# Side-chain swaps in an antibody Fv directed at an ACT domain-containing protein

The target was an ACT domain-containing protein from an Acidobacteriota bacterium.

Target sequence: MAIMKQITVFLENVPGRLATLCNTLEERGVNLQAMTTSETSEYGVVRMIVDDVDAATEALKQVELPFSIVDVLGVEFPDKPGALGKVTLQLANAGVNVDYAYITVASDSGNALGVFKVADPPKAEAILLSASSEDQ

Starting Fv, numbered sequentially along each chain (heavy residues prefixed H:, light L:, target residues unprefixed): VH: EVQLLESGPGLVKPSQTLSLTCTVSGGSISSDNFNWSWIRQHPGKGLEWIGYIDSKGKTSYNPSLKSRVAMSVDTSKNQFSLTLSSVTAADTAVYYCARPWRVLHAVNIWGQGTLVTVSS VL: DIQMTQSPSSLSASVGDRVTIACRASQSVDDLLNWYQQKPGKAPKLLIYAAEHLESGVPSRFSGSGSGTDFTLTISSVRPEDFATYFCQQTKDEPFTFGQGTKVDIK

Co-folded model of the target and the binder:
């Protein structure tokens, strides 16, 4: 479980913009660890976790794309039924609202990696750590 | 570092045409990621969006000014320009050129501004 | 045209105070709401775009929230350099309109 940096990139709703973004990162050797997309009628949003935040943000500046960086909570949990539900229930019981989340596979462990946007990632981390101790 | 600088006369007589030019340095006016905009600020008041021109010459203007406003781009000089015809005292303002993001229209670079006074 | 109304029109604050500025749109602008800071004699400076996203180089004491019609700019602990006028701007529909401004003065 860790506080991670998420890069949020804003794209026009036209074909090929996401492919161009991915190619830009590949050219600089940046590995995407997790990604999700959403869109409004006005623009698209790409949220991503990368292995090299500094290289990614430099690439984004050079190709002149608007982006922001936010702290998010990363939680590894077993890729088993009920594991995600337990994490989300622990957050809910503590009154922690999750603005959005996305899930991928942690490459080395085979566990699921959940990325959670919450108002206070250090506080949410502390809540989950306390809940894990009580369950033992 | 990208910078924007307004130039043009500071005093214009009523009924004449106001003309301003914005010079872009440290970046290209042909970039597909930005529009090129004019915004004015009336004395002691808020900001008013005049309009924008994109890198291909497509324009969009505030309907309140549309009959009097024109914009153009000169890519060879890395400049874009504003004309406002038939000016009155109500057109007295600080005029800013601006670079908004194309995708969000948020203005991430402003020129320093130039005061234009409309007076007899 | 979408009307943008800021409140209050002015306020006084001491260094270290929490400052909150409201911006209300006459119809929904989704999250297409930007905040600018302007110091006397200077051009505006972008602080926040798309309601909550901080522009590069802007201190983390600035934050934005809201969607639809009601938006808030917050300065968690005011610094001497934060005494300025603040404007909101919607970019949902043309013409892109600004609020009338909120002047933050030292108490």
């Amino acid at each position: 479980m860790a506080i991670m940096k998420q890069i949020t990139v804003f794209l026009e709703n036209v074909p090929g913009r996401l492919a161009t973004l991915c190619n830009t990162l590949e050219e600089r050797g940046v590995n995407l660890q997790a990604m999700t997309t959403s869109e409004t009628s006005e623009y698209g949003v790409v949220r991503m976790i990368v292995d090299d935040v500094d290289a990614a943000t430099e690439a984004l500046k050079q190709v002149e794309l608007p982006f922001s960086i936010v702290d998010v909570l990363g939680v590894e949990f077993p890729d088993k039924p009920g594991a995600l539900g337990k994490v989300t229930l622990q957050l809910a019981n503590a009154g922690v609202n999750v603005d959005y989340a996305y899930i991928t596979v942690a490459s080395d462990s085979g566990n699921a990696l959940g990325v959670f946007k919450v108002a206070d990632p250090p506080k949410a981390e502390a809540i989950l750590l306390s809940a894990s101790s009580e369950d033992q | 570092e990208v910078q924007l600088l307004e130039s043009g006369p500071g005093l214009v007589k009523p009924s004449q045409t106001l003309s301003l030019t914005c010079t872009v340095s440290g970046g290209s006016i042909s970039s597909d990621n930005f529009n090129w905009s004019w915004i004015r600020q009336h004395p002691g008041k808020g900001l008013e969006w005049i309009g924008y021109i994109d890198s291909k010459g497509k324009t969009s203007y505030n309907p309140s000014l549309k009959s009097r406003v024109a914009m153009s781009v000169d890519t060879s000089k890395n400049q874009f320009s504003l004309t406002l015809s038939s000016v009155t005292a109500a057109d007295t303002a600080v005029y800013y050129c601006a670079r908004p993001w194309r995708v969000l229209h948020a203005v991430n670079i402003w020129g320093q501004g130039t005061l234009v006074t409309v007076s007899s | 045209d979408i009307q943008m109304t800021q409140s209050p029109s002015s306020l006084s604050a001491s260094v270290g105070d929490r400052v909150t500025i409201a911006c209300r749109a006459s119809q929904s602008v989704d999250d297409l709401l930007n905040w600018y800071q302007q110091k006397p004699g200077k051009a505006p400076k972008l602080l926040i775009y798309a309601a909550e996203h901080l522009e590069s180089g802007v201190p983390s004491r600035f934050s934005g929230s809201g969607s639809g019609t009601d938006f808030t700019l917050t300065i968690s602990s005011v610094r001497p350099e934060d005494f300025a006028t603040y404007f909101c701007q919607q970019t949902k529909d043309e013409p892109f309109t600004f609020g009338q401004g909120t002047k933050v003065d030292i108490k």

All structures and binding effects below, however plausible, were computed rather than measured.

## 1. H:N33Y + L:H53S

H:N33 hydrogen-bonded to the backbone of target V63 and E64, while L:H53 lay against F10 and S68 and hydrogen-bonded to the latter. When both swaps were applied, predicted binding stayed about level with the baseline (the best design so far), which was kept.

H:Y33 traded the backbone bonds for contact with R17 and L65, and L:S53 touched only F10. New polar contacts nearby, including an H:R99 salt bridge to E64, may have offset the losses.

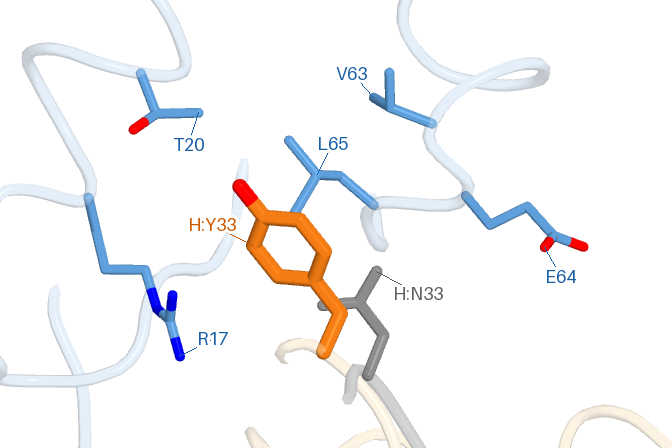
H:N33Y beside target R17, T20, V63, E64 and L65, with the old side chain gray, the new one orange and target residues blue. Here and below, any dashes link polar atoms that lie close in one sampled model; the text counts only contacts that most of the models share.

## 2. L:Y49W + L:H53F

Framework residue L:Y49 touched F10 and hydrogen-bonded to the F67 backbone, and L:H53 met F10 and S68. The predictions flagged the pair as probably indistinguishable from the baseline, and it was set aside.

L:W49 covered F10, P66 and F67, and L:F53 kept the histidine's neighbors, but both side-chain hydrogen bonds disappeared. Broader aromatic contact and a new L:L54 backbone bond to S68 perhaps only made up the difference.

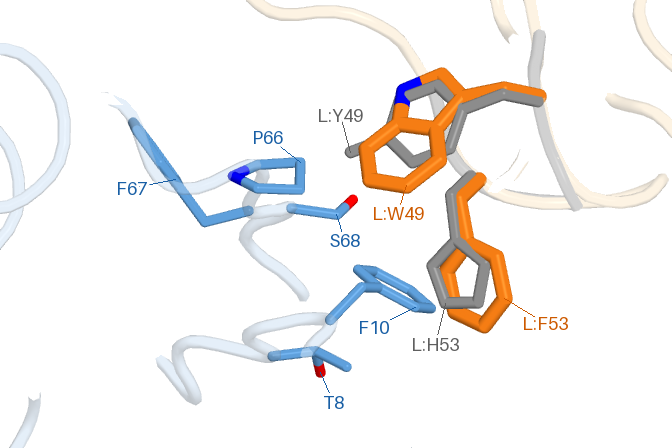
L:Y49W + L:H53F with target T8, F10, P66, F67 and S68.

## 3. L:H53Y

L:H53, in CDR-L2, rested on the strand residues F10 and S68, with a hydrogen bond to S68. In terms of predicted binding, tyrosine made the Fv superior, and this variant became the baseline.

L:Y53 spread across T8, F10, S68 and V70 and hydrogen-bonded to R47 instead, while the L:L54 backbone bonded to S68. A flat ring with a polar tip probably suited this mix of polar and hydrophobic strand residues.

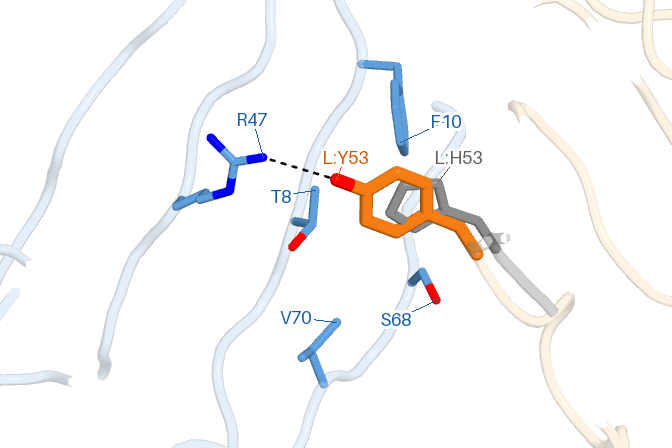
L:H53Y with target T8, F10, R47, S68 and V70.

## 4. H:N33H

H:N33, in CDR-H1, leaned on E64 and bonded to the V63 and E64 backbone. With histidine in its place, binding was expected to persist essentially unchanged, and asparagine stayed.

H:H33 only grazed R17, V63, E64 and L65. Losing the hydrogen bonds at no evident cost suggested that they contributed little.

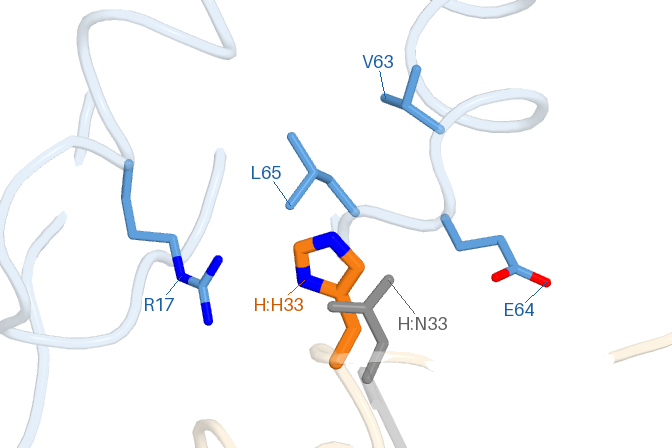
H:N33H with target R17, V63, E64 and L65.

## 5. H:L104V + L:Y53Q

H:L104, in CDR-H3, sat against F10 and Y43. L:Y53 covered T8, F10, S68 and V70 and bonded to R47. The pair was flagged as probably far looser than the baseline and was dropped.

H:V104 kept both partners, but L:Q53 retained only F10 and gained a hydrogen bond to S68. H:W101 lost E64 and L65, and the L:L54 backbone bond vanished. Reduced coverage of the strands was a likely cause, although the shorter valine could have contributed.

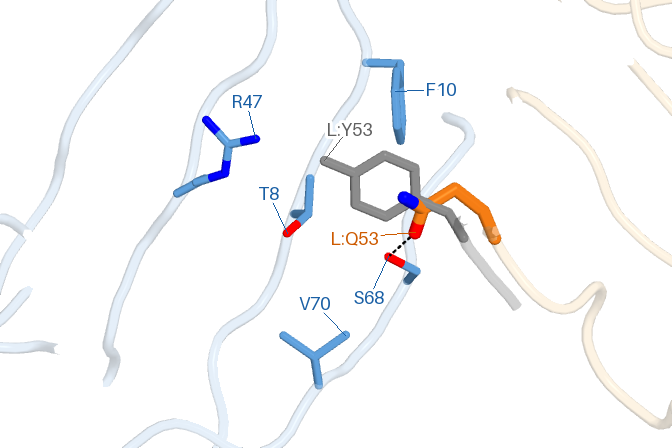
L:Y53Q with target T8, F10, R47, S68 and V70.

## 6. H:N35D

H:N35, in CDR-H1, had no lasting contact with the target. For predicted binding, aspartate left the Fv on par with the baseline and was not adopted.

H:D35 made no stable contact either. The salt bridge from H:R102 to E12 disappeared, hinting that this charge pair was dispensable.

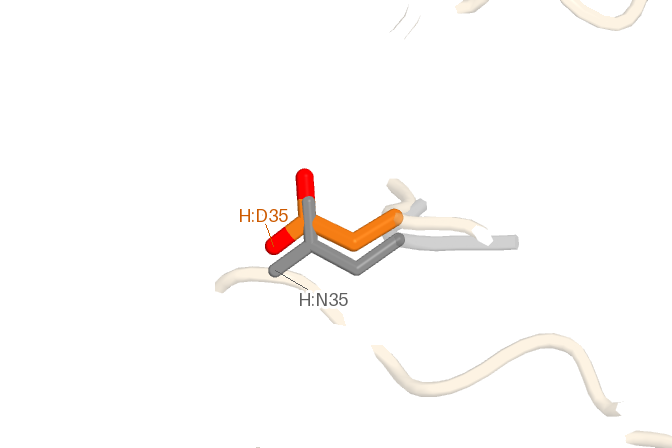
H:N35D, with no target residue near enough to be drawn.

## 7. H:R99K

H:R99, in CDR-H3, only brushed the loop residue E64. When lysine was introduced, binding was predicted to weaken, so arginine remained.

H:K99 formed a salt bridge with E64, while H:S31 lost its hydrogen bond to the same residue. The new charge pair may not have repaid that loss, or lysine may have supported the surrounding loops less well than arginine.

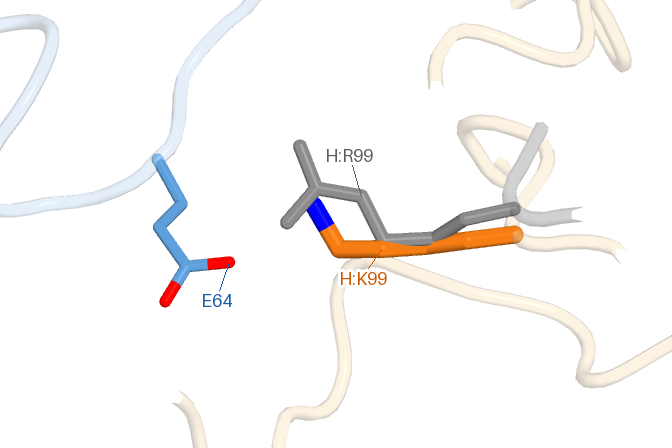
H:R99K with target E64.

## 8. H:S31D + L:L54Y

H:S31 hydrogen-bonded to E64, and L:L54 bonded to S68 through its backbone. The predictions marked this variant as probably looser than the baseline, and neither swap was kept.

L:Y54 preserved the backbone bond, whereas H:D31 put a negative charge beside E64. Around that glutamate, H:R99 gained a salt bridge and H:W101 a backbone bond, but H:N33 lost its backbone bond and H:W101 its close packing. Repulsion between carboxylates was a plausible cause, though neither swap was tested alone.

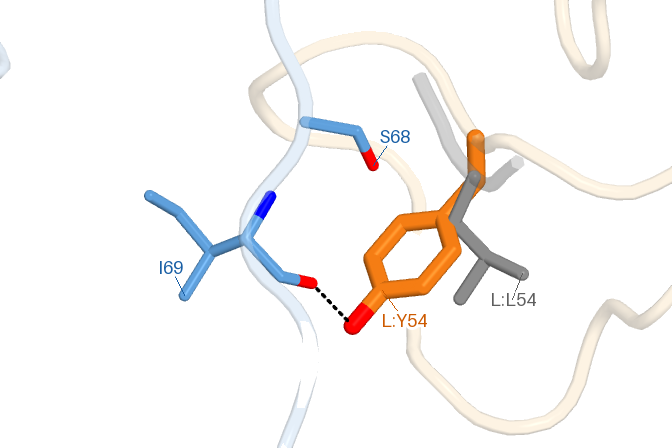
L:L54Y with target S68 and I69.

## 9. H:F34L

H:F34, in CDR-H1, rested against E64. In terms of modelled binding, leucine made the Fv superior to the baseline, and it was carried forward alongside L:Y53.

H:L34 still touched E64, H:R99 now formed a salt bridge with it, and H:N33 reached L65. Against that, H:N33 and H:W101 lost their E64 contacts, and H:R102 gave up its E12 salt bridge and lay near the like-charged R17. Leucine may have let the loops settle better around E64, but these mixed changes did not fully explain the gain.

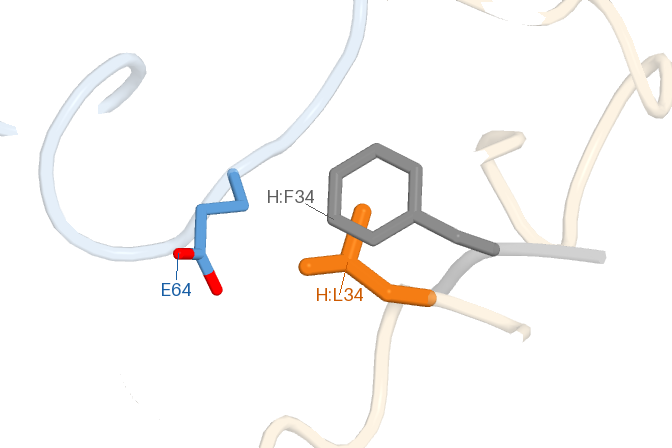
H:F34L with target E64.

## 10. H:L34V

H:L34 had E64 as its target partner. When it was shortened to valine, the predicted interaction weakened, and leucine was retained.

H:V34 still met E64, and H:N33 and H:R99 settled against that residue too, but H:V103 lost Y43. Since leucine also outdid the larger phenylalanine, the position seemed to favor intermediate size and reach.

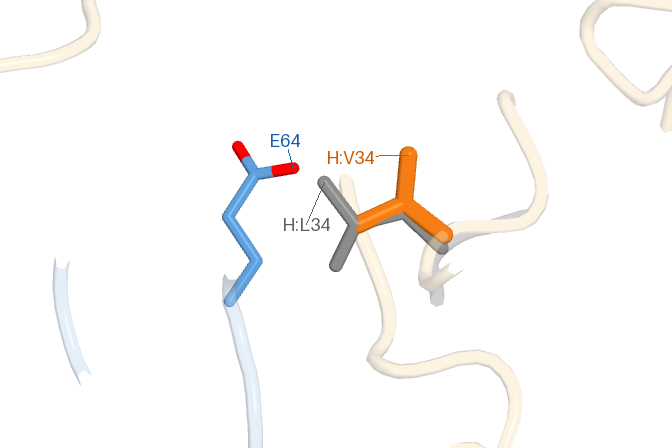
H:L34V with target E64.

## 11. L:K92I

L:K92, in CDR-L3, lay along the loop residue E42 and formed a salt bridge with it. Isoleucine was flagged as probably indistinguishable from the baseline in binding, so lysine stayed.

L:I92 touched E42 without the charge pairing. Salt bridges exposed to water often add little net stability, which may have applied here.

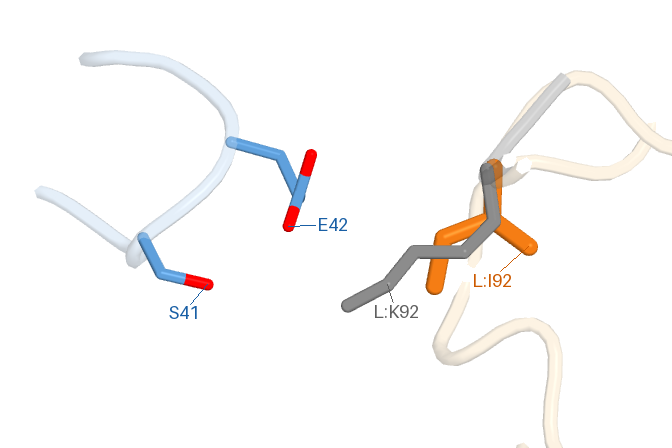
L:K92I with target S41 and E42.

## 12. H:W101K

H:W101, in CDR-H3, lay over L65 and P66. For predicted binding, lysine made the Fv inferior to the baseline and was discarded.

H:K101 merely skimmed P66, H:N33 lost V63 and L65, and L:Y49 lost P66. H:N33 bonded to R17 instead, and H:R102 engaged E12 and the V63 backbone. These polar gains apparently could not replace a broad ring over a hydrophobic stretch of loop.

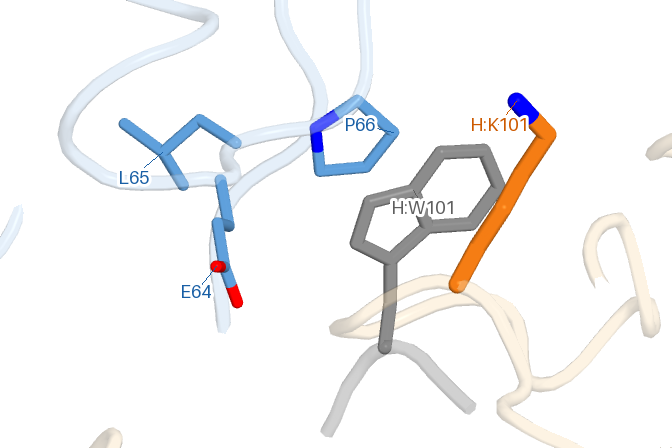
H:W101K with target E64, L65 and P66.

## 13. L:Y49F + L:A50M

L:Y49 touched F10 and P66 and bonded to the F67 backbone, while L:A50, in CDR-L2, hardly reached Y43. When both swaps were applied, binding was predicted to strengthen, and the pair joined the baseline.

L:F49 gave up the hydrogen bond but lay against F10, P66 and F67, and L:M50 spanned F10 and Y43. L:Y53 recovered contact with T8 and S68, and the L:L54 backbone bond returned. H:V103 lost F10 and Y43, and L:D31 its hydrogen bond to Y43. Fuller hydrophobic cover of these aromatic residues probably helped, though the credit could not be divided between the swaps.

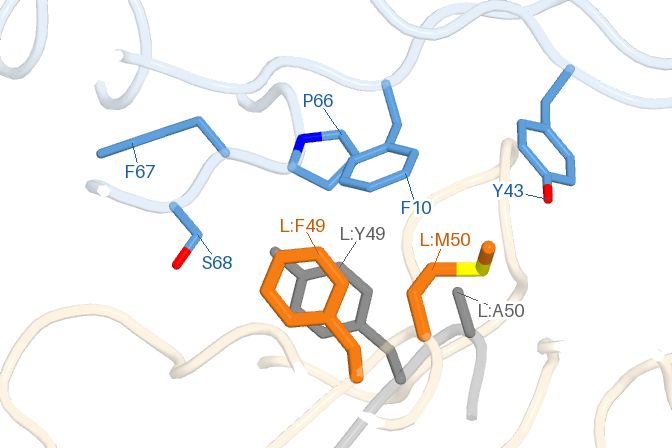
L:Y49F + L:A50M with target F10, Y43, P66, F67 and S68.

## 14. L:S56I

L:S56, in CDR-L2, made only glancing contact with the helix residue K61. The predictions placed the isoleucine variant about level with the baseline, which stood.

L:I56 rested on F67. This added hydrophobic contact was perhaps too peripheral to matter.

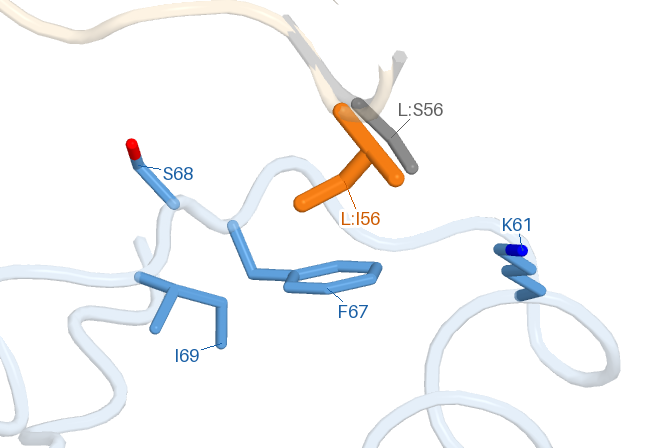
L:S56I with target K61, F67, S68 and I69.

## 15. H:D32F

H:D32, in CDR-H1, came just within reach of E12 and R17. In terms of computed binding, phenylalanine left the Fv on par with the baseline and was not taken forward.

H:F32 lay against R17, and H:R102 regained its E12 salt bridge. As in variant 6, that bridge seemed to count for little, and a ring beside R17 brought no evident benefit.

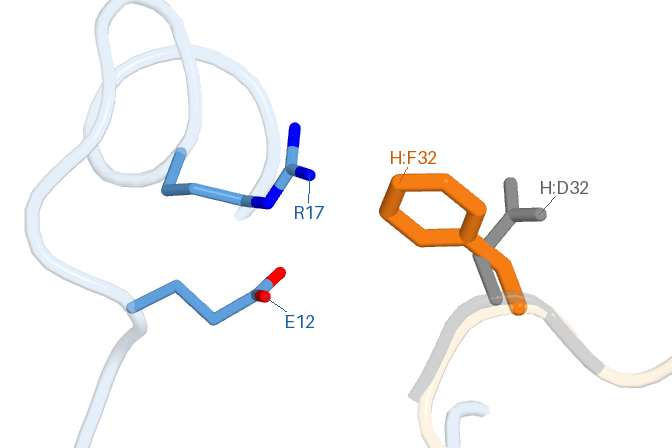
H:D32F with target E12 and R17.

## 16. L:F49G

L:F49 contacted F10, P66 and F67. When glycine replaced it, binding was expected to weaken sharply, so phenylalanine was kept.

L:G49 had no persistent target contact. H:N33 touched E64, H:R102 paired with E12 and L:D31 bonded to Y43, without making up the loss. Removing the ring probably left a gap in the hydrophobic center of the interface, and glycine may also have loosened the framework.

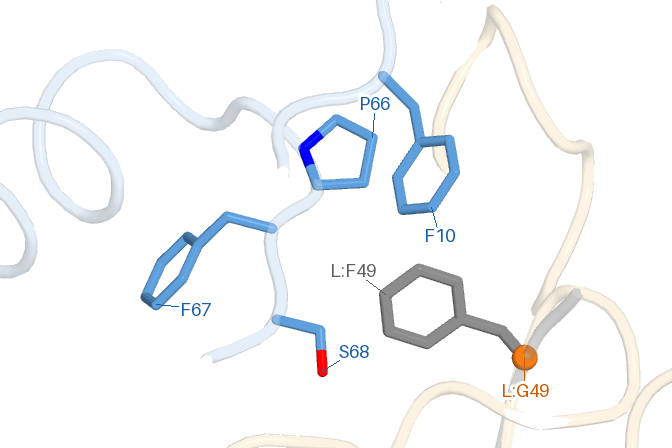
L:F49G with target F10, P66, F67 and S68.

## 17. H:L104F + L:Y53W

H:L104 touched F10, Y43 and P66, and L:Y53 covered T8, F10, S68 and V70. The pair was flagged as probably much looser than the baseline and was not retained.

L:W53 kept the tyrosine's partners, but H:F104 lost Y43 and L:F49 lost P66, while L:D31 bonded to Y43. Larger rings may have crowded the region around F10. The modest contact changes did not account for so large a drop, and neither swap could be blamed alone.

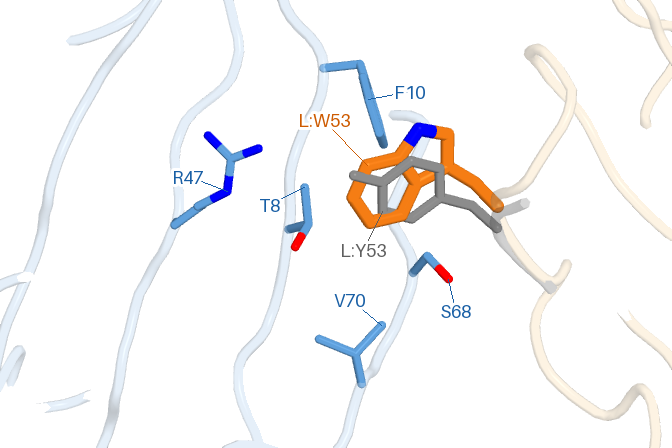
L:Y53W with target T8, F10, R47, S68 and V70.

## Final design and target preferences

The best design was variant 13, carrying H:F34L + L:Y49F + L:A50M + L:H53Y. It was predicted to bind far better than the starting Fv, with a confidently modelled interface.

Final sequence: VH: EVQLLESGPGLVKPSQTLSLTCTVSGGSISSDNLNWSWIRQHPGKGLEWIGYIDSKGKTSYNPSLKSRVAMSVDTSKNQFSLTLSSVTAADTAVYYCARPWRVLHAVNIWGQGTLVTVSS VL: DIQMTQSPSSLSASVGDRVTIACRASQSVDDLLNWYQQKPGKAPKLLIFMAEYLESGVPSRFSGSGSGTDFTLTISSVRPEDFATYFCQQTKDEPFTFGQGTKVDIK

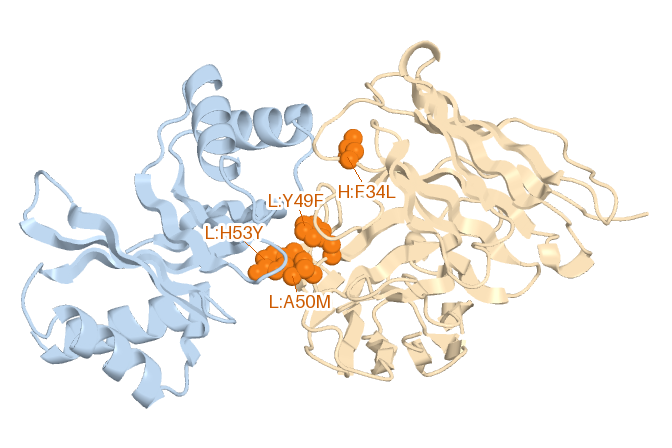
The whole final complex, with the target pale blue, the binder pale orange and side chains differing from the start shown as orange spheres.

The predictions favored close hydrophobic cover of target F10, Y43 and L65 to F67. This came from an aromatic ring at L:49, methionine at L:50 (tested only together with L:F49), tryptophan at H:101 and leucine at H:104, with H:V103 against L11, E12 and P66. Tyrosine was favored at L:53 for the strand surface of T8, F10, S68 and V70. Its hydrogen bond to R47 was absent from the final model, so coverage may have mattered more.

Around E64, the preferred arrangement was a medium-sized leucine at H:34, arginine at H:99 and a hydrogen-bonding serine at H:31. The swaps tried at H:32, H:33, H:35, L:56 and L:92 made little predicted difference, and the salt bridges to E12 and E42 appeared optional.

The predictions argued against stripping the ring from L:49 or H:101, shortening H:34 to valine and placing lysine at H:99. On evidence from paired swaps only, they also disfavored an acidic residue beside E64, and shrinking or enlarging H:L104 and L:Y53 together.